A protein surface that mixes exposed hydrophobic groups with many carboxylates poses a double problem: a binder must cover the former while replacing the hydrogen bonds to water that the latter give up. Such a site occurs on protein GrpE from Candidatus Nomurabacteria, of which the sequence used here may represent one domain. The binder was a nanobody of 118 residues. All structures were computed, and effects on binding were inferred from those models rather than measured.

Target sequence: MDENWRKGVEYIYSQMNTVFEEYGVKAVGEVGESFDPVIHQPVEMVPTDKKEEDHKVSSVVQKGYKLGERVLRPARVNLYEYKDGDK

Starting nanobody: QVQLQESGGGLVQPGGSLRLSCAASGSTSSILLSGWYRQVPGKERELVATISRSGSTRFADSARGRFTISRGNAKNTVYLQMNNLKPEDTAVYYCWSHGRYAENSVTWGQGTQVTVSS

This is the structural model for those sequences.
Amino acid sequence: MDENWRKGVEYIYSQMNTVFEEYGVKAVGEVGESFDPVIHQPVEMVPTDKKEEDHKVSSVVQKGYKLGERVLRPARVNLYEYKDGDK
Amino acid sequence: QVQLQESGGGLVQPGGSLRLSCAASGSTSSILLSGWYRQVPGKERELVATISRSGSTRFADSARGRFTISRGNAKNTVYLQMNNLKPEDTAVYYCWSHGRYAENSVTWGQGTQVTVSS
Repeated sequence: MDENWRKGVEYIYSQMNTVFEEYGVKAVGEVGESFDPVIHQPVEMVPTDKKEEDHKVSSVVQKGYKLGERVLRPARVNLYEYKDGDK
Repeated sequence: QVQLQESGGGLVQPGGSLRLSCAASGSTSSILLSGWYRQVPGKERELVATISRSGSTRFADSARGRFTISRGNAKNTVYLQMNNLKPEDTAVYYCWSHGRYAENSVTWGQGTQVTVSS
């Protein structure tokens, strides 16, 4: 991808974020968040050996957005699932 | 599609116990996660407990140690056992489930009232 193309895409993205902020639209979905069925849609469970990660977002497949209390689109996320030593 | 029906709510004195049930019907094999949310009057809904398909559980800090979540033998019913209830546990309790398919949204039950009062 040539440099002019990348700069153009970055500018459009920046302008979209400016509009979102002006209208109060906030992104949802970040790694490490605890699962919330209102703002997250789980895609897959990923095993972890760390109990503190259980039911936390392991990766964001697609960001969601909300306007105030209204969820416009839930974030599609993968979640950790704790597997203790029986496996 | 999945449909959810809650039951087991009611009036109980502080320190008492209640067991809520959530019966799922329809396309239940697609469910990845189920759990309970509650609506305290005048506040936003709050996650209470989550149970995964494999049985892993997680609780809100306010519920940890007092509540347990489990599935029935056929895995189509989710239970919330609430012990040592306090007035601040008064809320409408909603069960919910999430399926694995991208088109599925969260499914909510219609809610069951729990009132903790002397």

Residues are numbered sequentially along each chain, without an antibody numbering scheme, and every replacement was in the binder. In the starting model, CDR1, CDR3 and nearby framework residues covered the target's F35, P37, V38 and P42, while CDR2 hydrogen-bonded to its D54, H55 and E81. Each variant was built on and compared with the best design so far, termed the current lead, which was initially the starting nanobody.

## W96K

As a result of W96K, much of the predicted affinity was lost. The CDR3 tryptophan had rested against the target's F35 and P37, and the lysine variant could not be placed reliably. A charged, flexible chain was probably a poor substitute for a broad aromatic ring on this nonpolar surface.

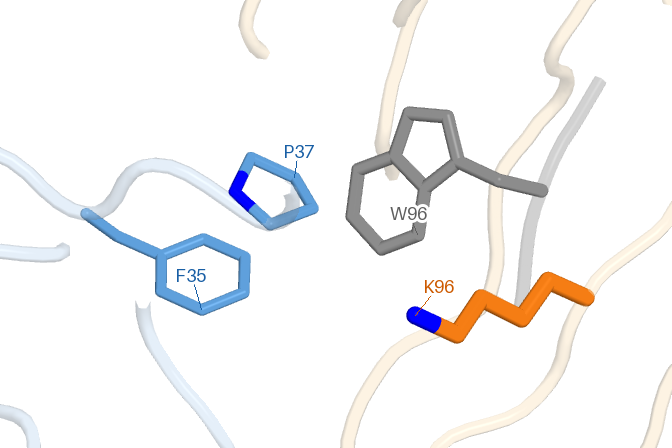
W96K near the target's F35 and P37, with the old side chain gray, the new one orange and target residues blue, as in all close-ups. These views use one predicted model apiece and draw its polar contacts as dashes; a bond that most other predictions lack is treated as absent in the text.

## R58A+W96I

With R58A+W96I included, the binder was predicted to underperform the current lead by a wide margin. R58 in CDR2 had hydrogen-bonded to the target's D54 backbone and lain against H55, which alanine is too short to reproduce. Isoleucine kept position 96 hydrophobic but offered less surface. No dependable pose emerged, and either loss could have been responsible.

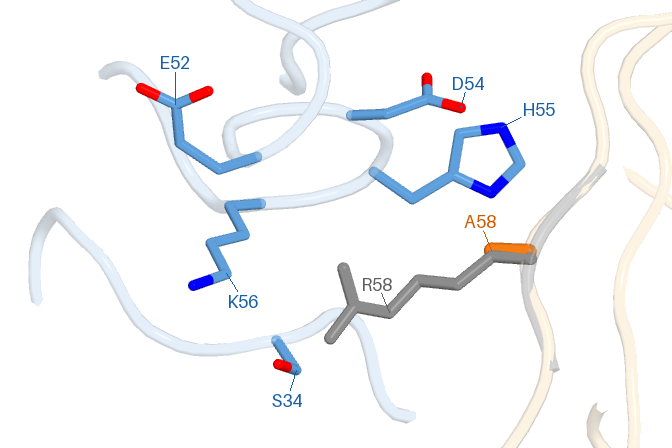
R58A, laid onto the earlier design's pose, near the target's D54, H55 and K56.

## L32H+L33K

The modelled grip of the L32H+L33K variant loosened sharply. Both CDR1 leucines had touched the target's P42, and L33 also reached F35 and M45. The variant's placement was uncertain, but polar and charged groups plausibly suited these hydrophobic partners poorly.

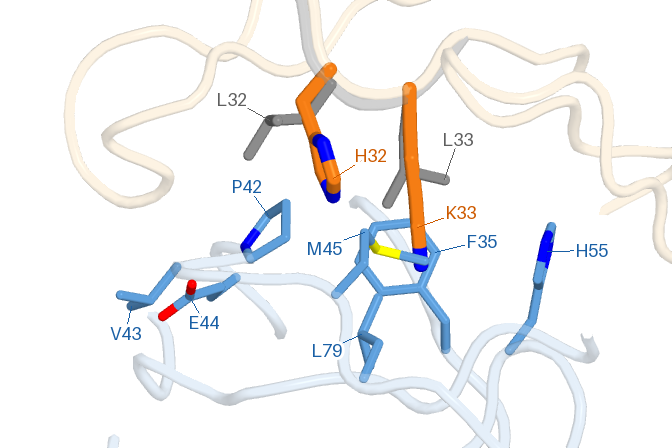
L32H+L33K, laid onto the earlier design's pose, near the target's F35, P42 and M45.

## T50Y+H98W

Had T50Y+H98W been adopted, the target would have been held more weakly, according to the prediction. T50 in CDR2 had adjoined the target's H55. H98 in CDR3 had contacted F35, P37, Q41 and P42 and hydrogen-bonded to the backbone of P37 and H40. Both replacements added bulk, and without a trustworthy pose their effects could not be separated.

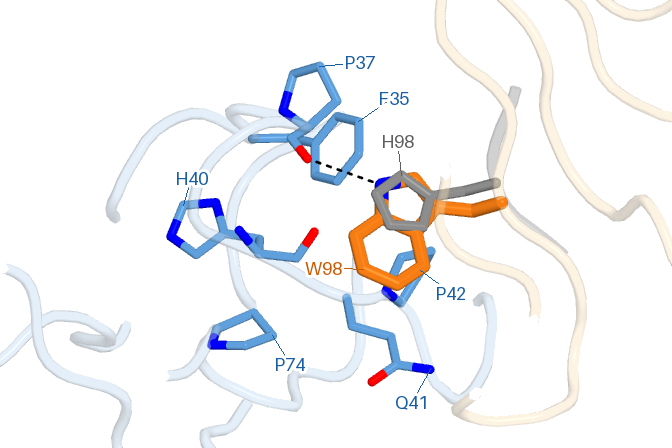
H98W near the target's F35, P37, H40, Q41 and P42.

## Y101L

Y101L left predicted binding essentially unchanged, and was not retained. The CDR3 tyrosine had hydrogen-bonded to the target's Q41 through its backbone, whereas leucine only grazed Q41 and R76. Neither that bond nor the aromatic ring appeared essential.

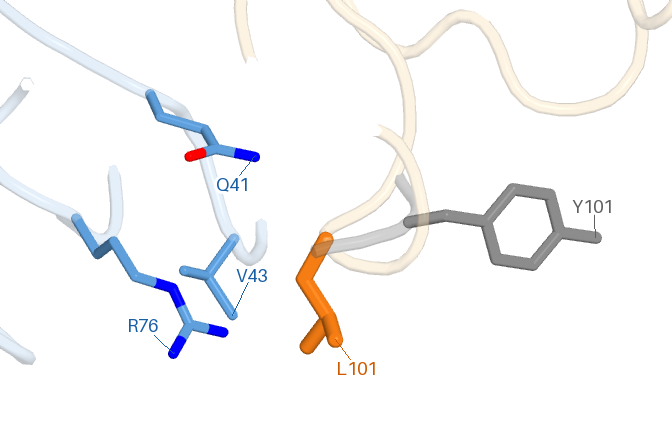
Y101L near the target's Q41 and R76.

## S52Y+W96Y

As a result of S52Y+W96Y, computed affinity declined. S52 in CDR2 had hydrogen-bonded to the target's E81, and tyrosine would carry its hydroxyl much farther from the backbone. At position 96, a smaller aromatic ring replaced the indole that covered F35 and P37. Either change might have spoiled the fit, but the complex was too uncertain to tell.

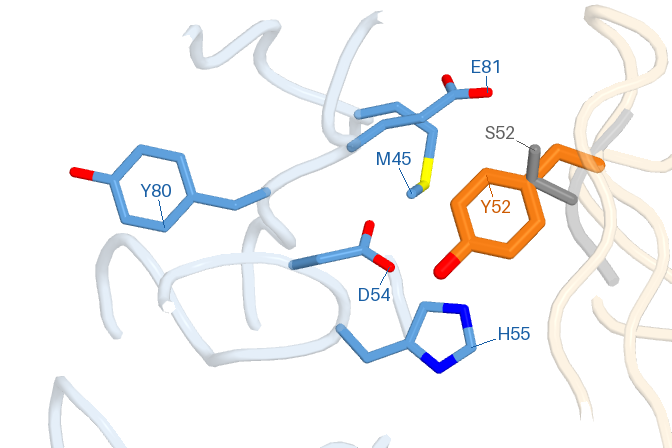
S52Y near the target's M45, H55 and E81.

## T50Y+W96V

With T50Y+W96V present, the binder was expected to fall short of the current lead, and its orientation was unresolved. Tyrosine may again have been too large beside the target's H55, while valine could cover less of F35 and P37 than tryptophan. Every variant lacking W96 had fared worse, although only W96K isolated that position.

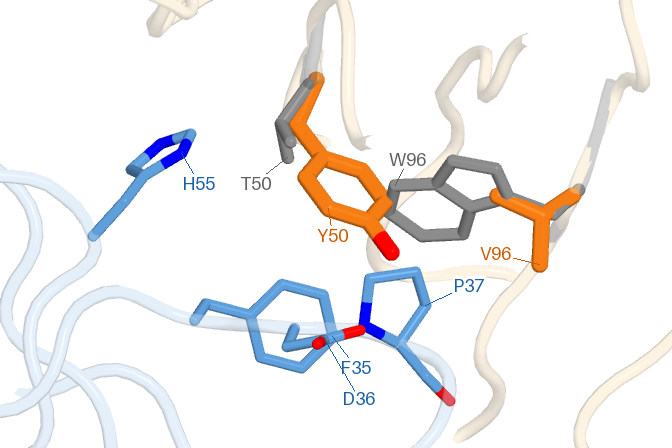
T50Y+W96V, laid onto the earlier design's pose, near the target's F35, P37 and H55.

## S52D+S56W

The predicted grip of the S52D+S56W variant loosened. The CDR2 serines had formed hydrogen bonds with the target, S52 with E81 and S56 with D54 and H55. No credible pose was obtained, but aspartate would bring like charge toward E81, and tryptophan would put a bulky ring in place of a compact hydroxyl.

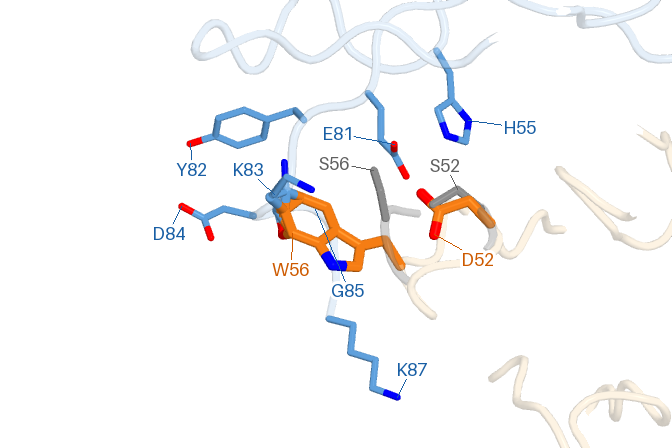
S52D+S56W near the target's H55, E81, Y82 and D84.

## H98W+V106I

On adoption of H98W+V106I, the target was predicted to be held far more tightly, and this variant became the current lead. W98 exchanged the histidine's contacts for a hydrogen bond to the target's P42 backbone and an extended contact from P42 to M45. Also in CDR3, I106 settled against P37 and P42, where valine had scarcely reached P37.

The binder's L33 left P42 and M45 for H55, T50 gained a hydrogen bond to H55, and S52 sat more closely against E81. Fuller coverage of the nonpolar patch was a likely cause, though neither replacement was isolated. The earlier setback with T50Y+H98W now seemed more attributable to the tyrosine.

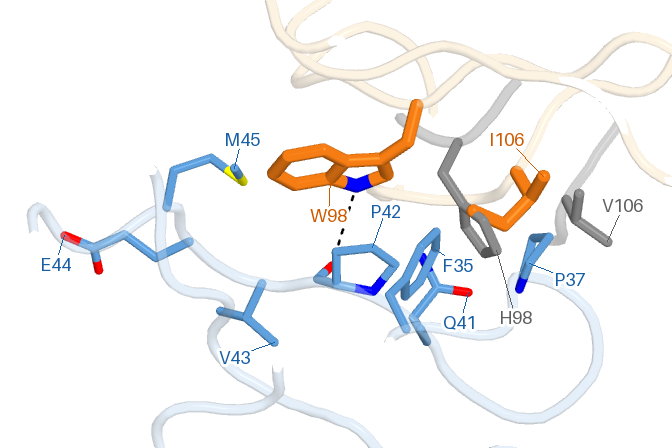
H98W+V106I near the target's P37 and P42 through M45.

## T57K+E103N

T57K+E103N left modelled binding about where it was, and the current lead stood. Like threonine, K57 in CDR2 only brushed the target's D54 and H55, while N103 in CDR3 lost the glutamate's marginal contact with Q41. A salt bridge appeared between the binder's R100 and the target's E44, but neither this nor the more positive net charge brought an evident benefit.

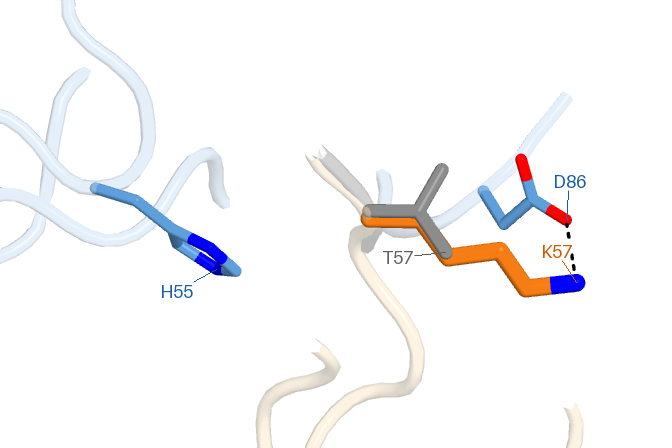
T57K near the target's H55 and D86.

## W98G+N104V

As a result of W98G+N104V, predicted affinity was neither gained nor lost, and the pair was set aside. Glycine gave up the tryptophan's contacts apart from a faint one with the target's P42. V104 kept the hydrogen bond to Q41, which came from its backbone.

Elsewhere, the binder's L32 met P42 as I106 withdrew from it, and S56 added a backbone bond to the target's H55. Such adjustments may have compensated, but the contacts did not fully explain the tolerance. The result cautioned against crediting the earlier gain to W98 alone.

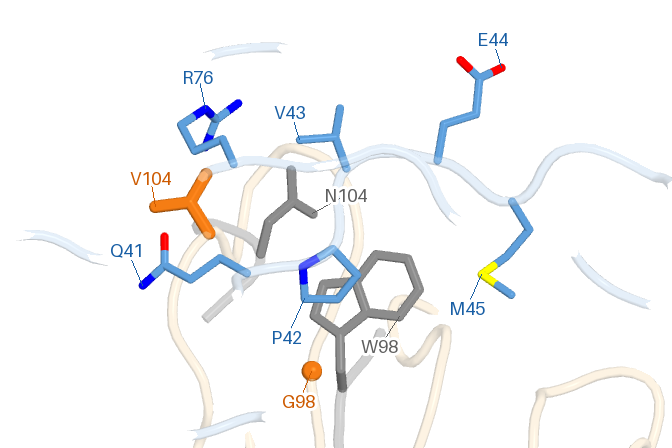
W98G+N104V near the target's Q41 through M45.

## S105D

With S105D included, the binder was predicted to track the current lead closely. Serine and aspartate at this CDR3 position both lay at the fringe of the target's Q41, so the charge probably remained solvated. New contacts of the binder's L32 with M45 and S52 with H55 brought no clear advantage, and serine was kept.

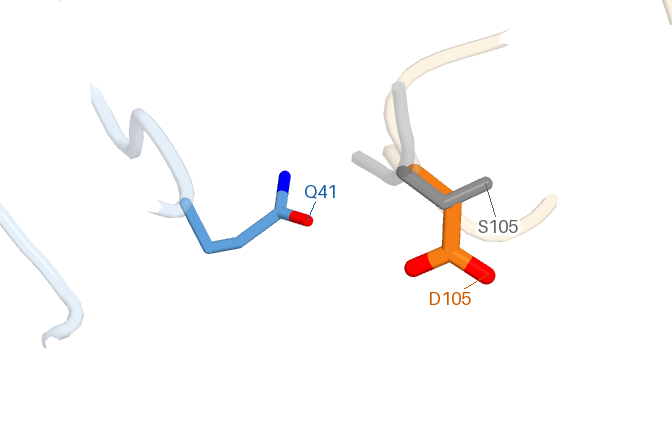
S105D near the target's Q41.

## S52E+N104F

The computed grip of the S52E+N104F variant loosened greatly, and no reliable complex was found. Glutamate replaced a hydrogen-bond donor to the target's E81 with a carboxylate that would tend to repel it. Position 104, which bonded to Q41 through its backbone, had tolerated valine, so S52E was the likelier cause, although the bulk of phenylalanine could have contributed.

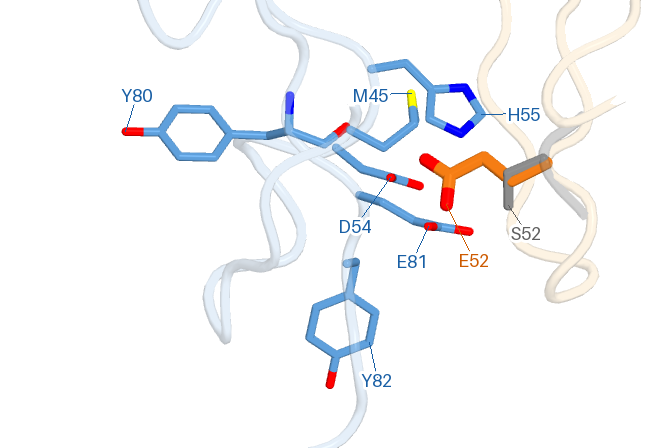
S52E, laid onto the earlier design's pose, near the target's D54, H55 and E81.

## S52V+I106L

Had S52V+I106L been adopted, the target was expected to be held much more weakly. Valine lost the hydrogen bond to the target's E81 and touched M45 instead. Leucine kept contact with P37 but not P42, which the binder's L32 and L33 now met, and L33 left H55. Loss of the serine hydroxyl was a plausible cause, consistent with the other variants at position 52, though the altered branching at 106 may also have mattered.

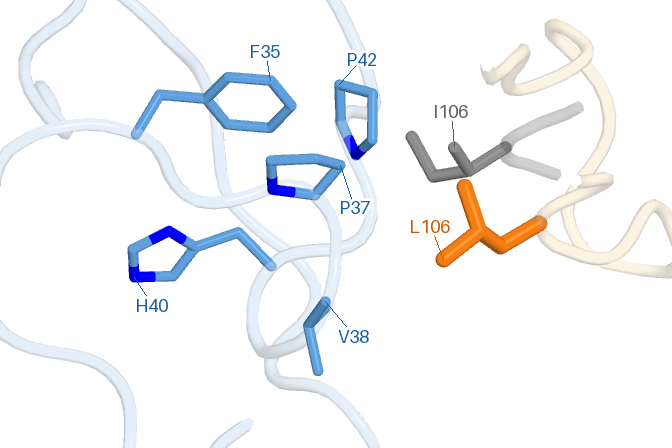
I106L near the target's F35, P37 and P42.

## S105E

S105E made no appreciable difference to predicted binding and was not carried forward. Despite its length, glutamate remained as marginal to the target's Q41 as serine. The salt bridge between the binder's R100 and the target's E44 reappeared, again without evident gain.

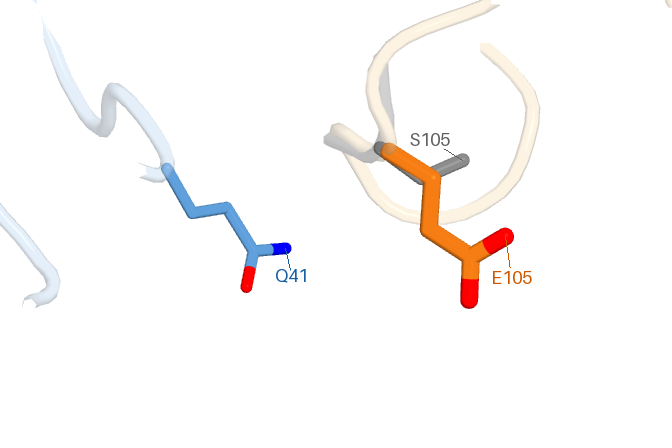
S105E near the target's Q41.

## T50S

As a result of T50S, predicted affinity was gained, and the variant became the current lead. Serine kept the hydrogen bond to the target's H55 while shedding threonine's nonpolar contact with it, and the backbone of the binder's S56 gained a bond to the same histidine. Removing a methyl group may have let CDR2 seat more closely, in keeping with the poorer results of both T50Y variants.

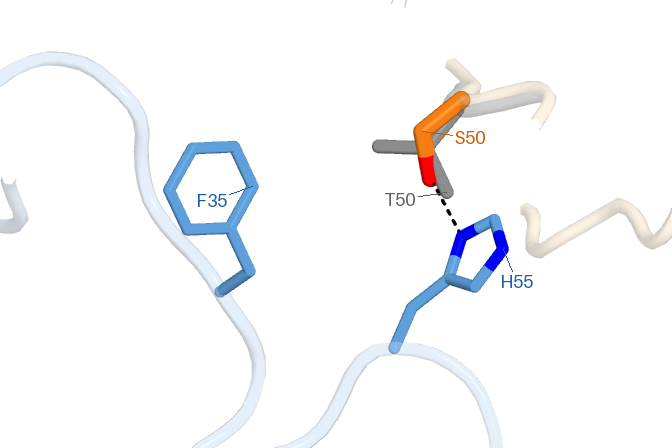
T50S near the target's F35 and H55.

## S54L+S105G

With S54L+S105G included, the binder was expected to match the current lead, which was retained. L54 in CDR2 kept the backbone hydrogen bond to the target's E81 and traded serine's side-chain bond for contact with E81 and K83, apparently an even exchange. G105 hardly touched Q41, like the other residues tried there.

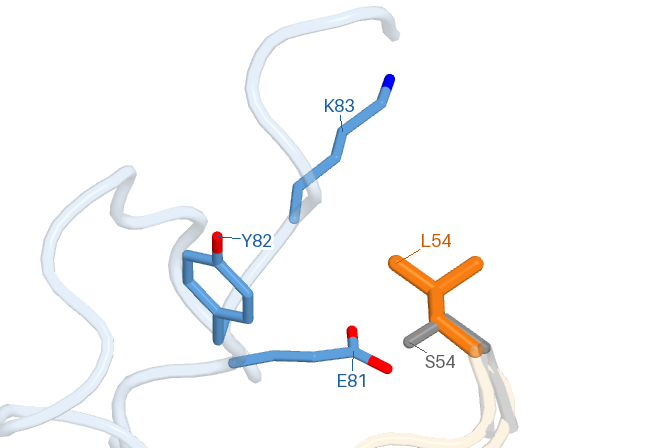
S54L near the target's E81, Y82 and K83.

## S54R+G55P

The predicted grip of the S54R+G55P variant tightened, making it the current lead. R54 lost serine's side-chain bond to the target's E81 but preserved the backbone one, extended along K83, D84 and G85, and hydrogen-bonded to the K83 backbone. Where glycine had made no lasting contact, P55 formed a main-chain hydrogen bond with D86.

The binder's S56 also met G85, and T57 bonded to D86 through both backbone and side chain. Arginine may have suited this acidic tail, and proline may have stiffened CDR2, but their contributions were not separated.

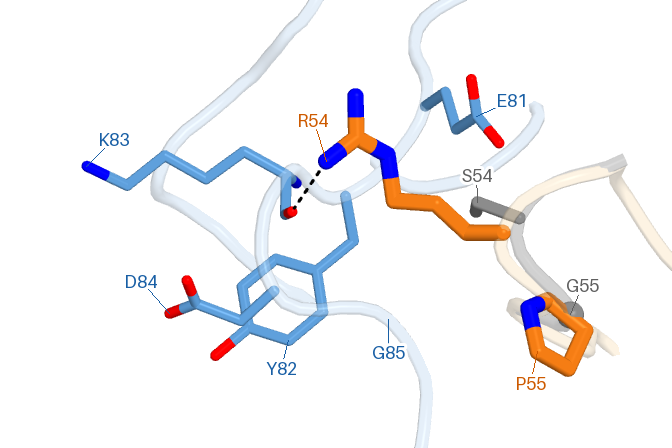
S54R+G55P near the target's E81 through G85.

## S50D+S56Q

Had S50D+S56Q been adopted, the modelled hold on the target would have been far weaker, so the current lead was kept. D50 still hydrogen-bonded to the target's H55. Q56, however, abandoned serine's bonds to D54 and H55 for bonds to D84 and the Y82 backbone. The binder's R54 and R45 lost their bonds to the backbone of the target's K83 and E69, respectively, and L33 left H55. The longer glutamine may have displaced CDR2, and aspartate may have been costly to desolvate near an acidic surface.

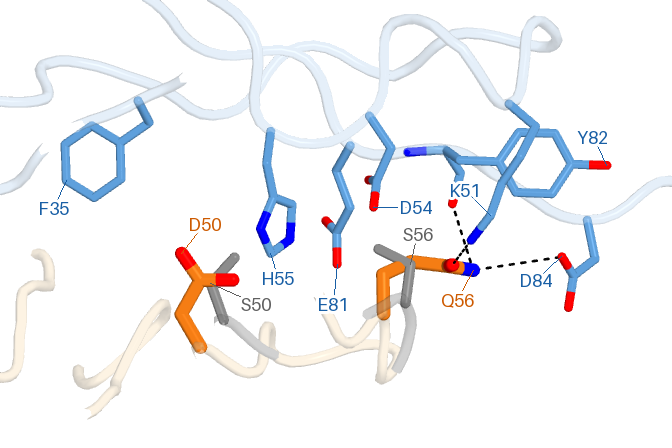
S50D+S56Q near the target's D54, H55, Y82 and D84.

## The resulting design

The best design overall carried T50S+S54R+G55P+H98W+V106I. Its interface was modelled with confidence, and it was predicted to bind far better than the starting nanobody.

Final sequence: QVQLQESGGGLVQPGGSLRLSCAASGSTSSILLSGWYRQVPGKERELVASISRRPSTRFADSARGRFTISRGNAKNTVYLQMNNLKPEDTAVYYCWSWGRYAENSITWGQGTQVTVSS

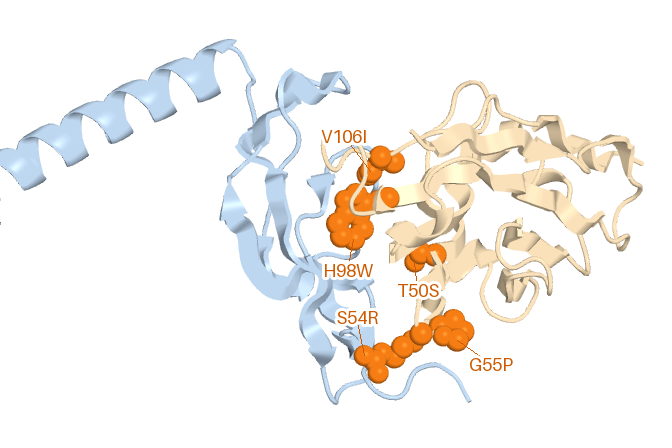
The final complex, with the target pale blue, the binder pale orange and side chains that differ from the start shown as orange spheres.

## What the target asked of a binder

Over the target's F35, P37, V38 and P42, the predictions favored hydrophobic side chains: W96 and I106, supported by L33 and the framework's Y37, L47 and W108. W96 had the most direct evidence. Tryptophan at 98 extended this coverage toward M45, but could be lost alongside N104V without predicted cost.

Around the target's D54, H55 and E81, the predictions favored small hydroxyl groups, with serine at binder positions 50, 52 and 56. R54 and P55 together extended the interface to the target's K83 through D86. Binder positions 101, 103 and 105 tolerated the replacements tried and offered no gain.

The features to avoid, judging largely from paired replacements, were charged or smaller residues at 96, polar residues at 32 and 33, and bulk, negative charge or loss of the hydroxyl among the serines at 50, 52 and 56.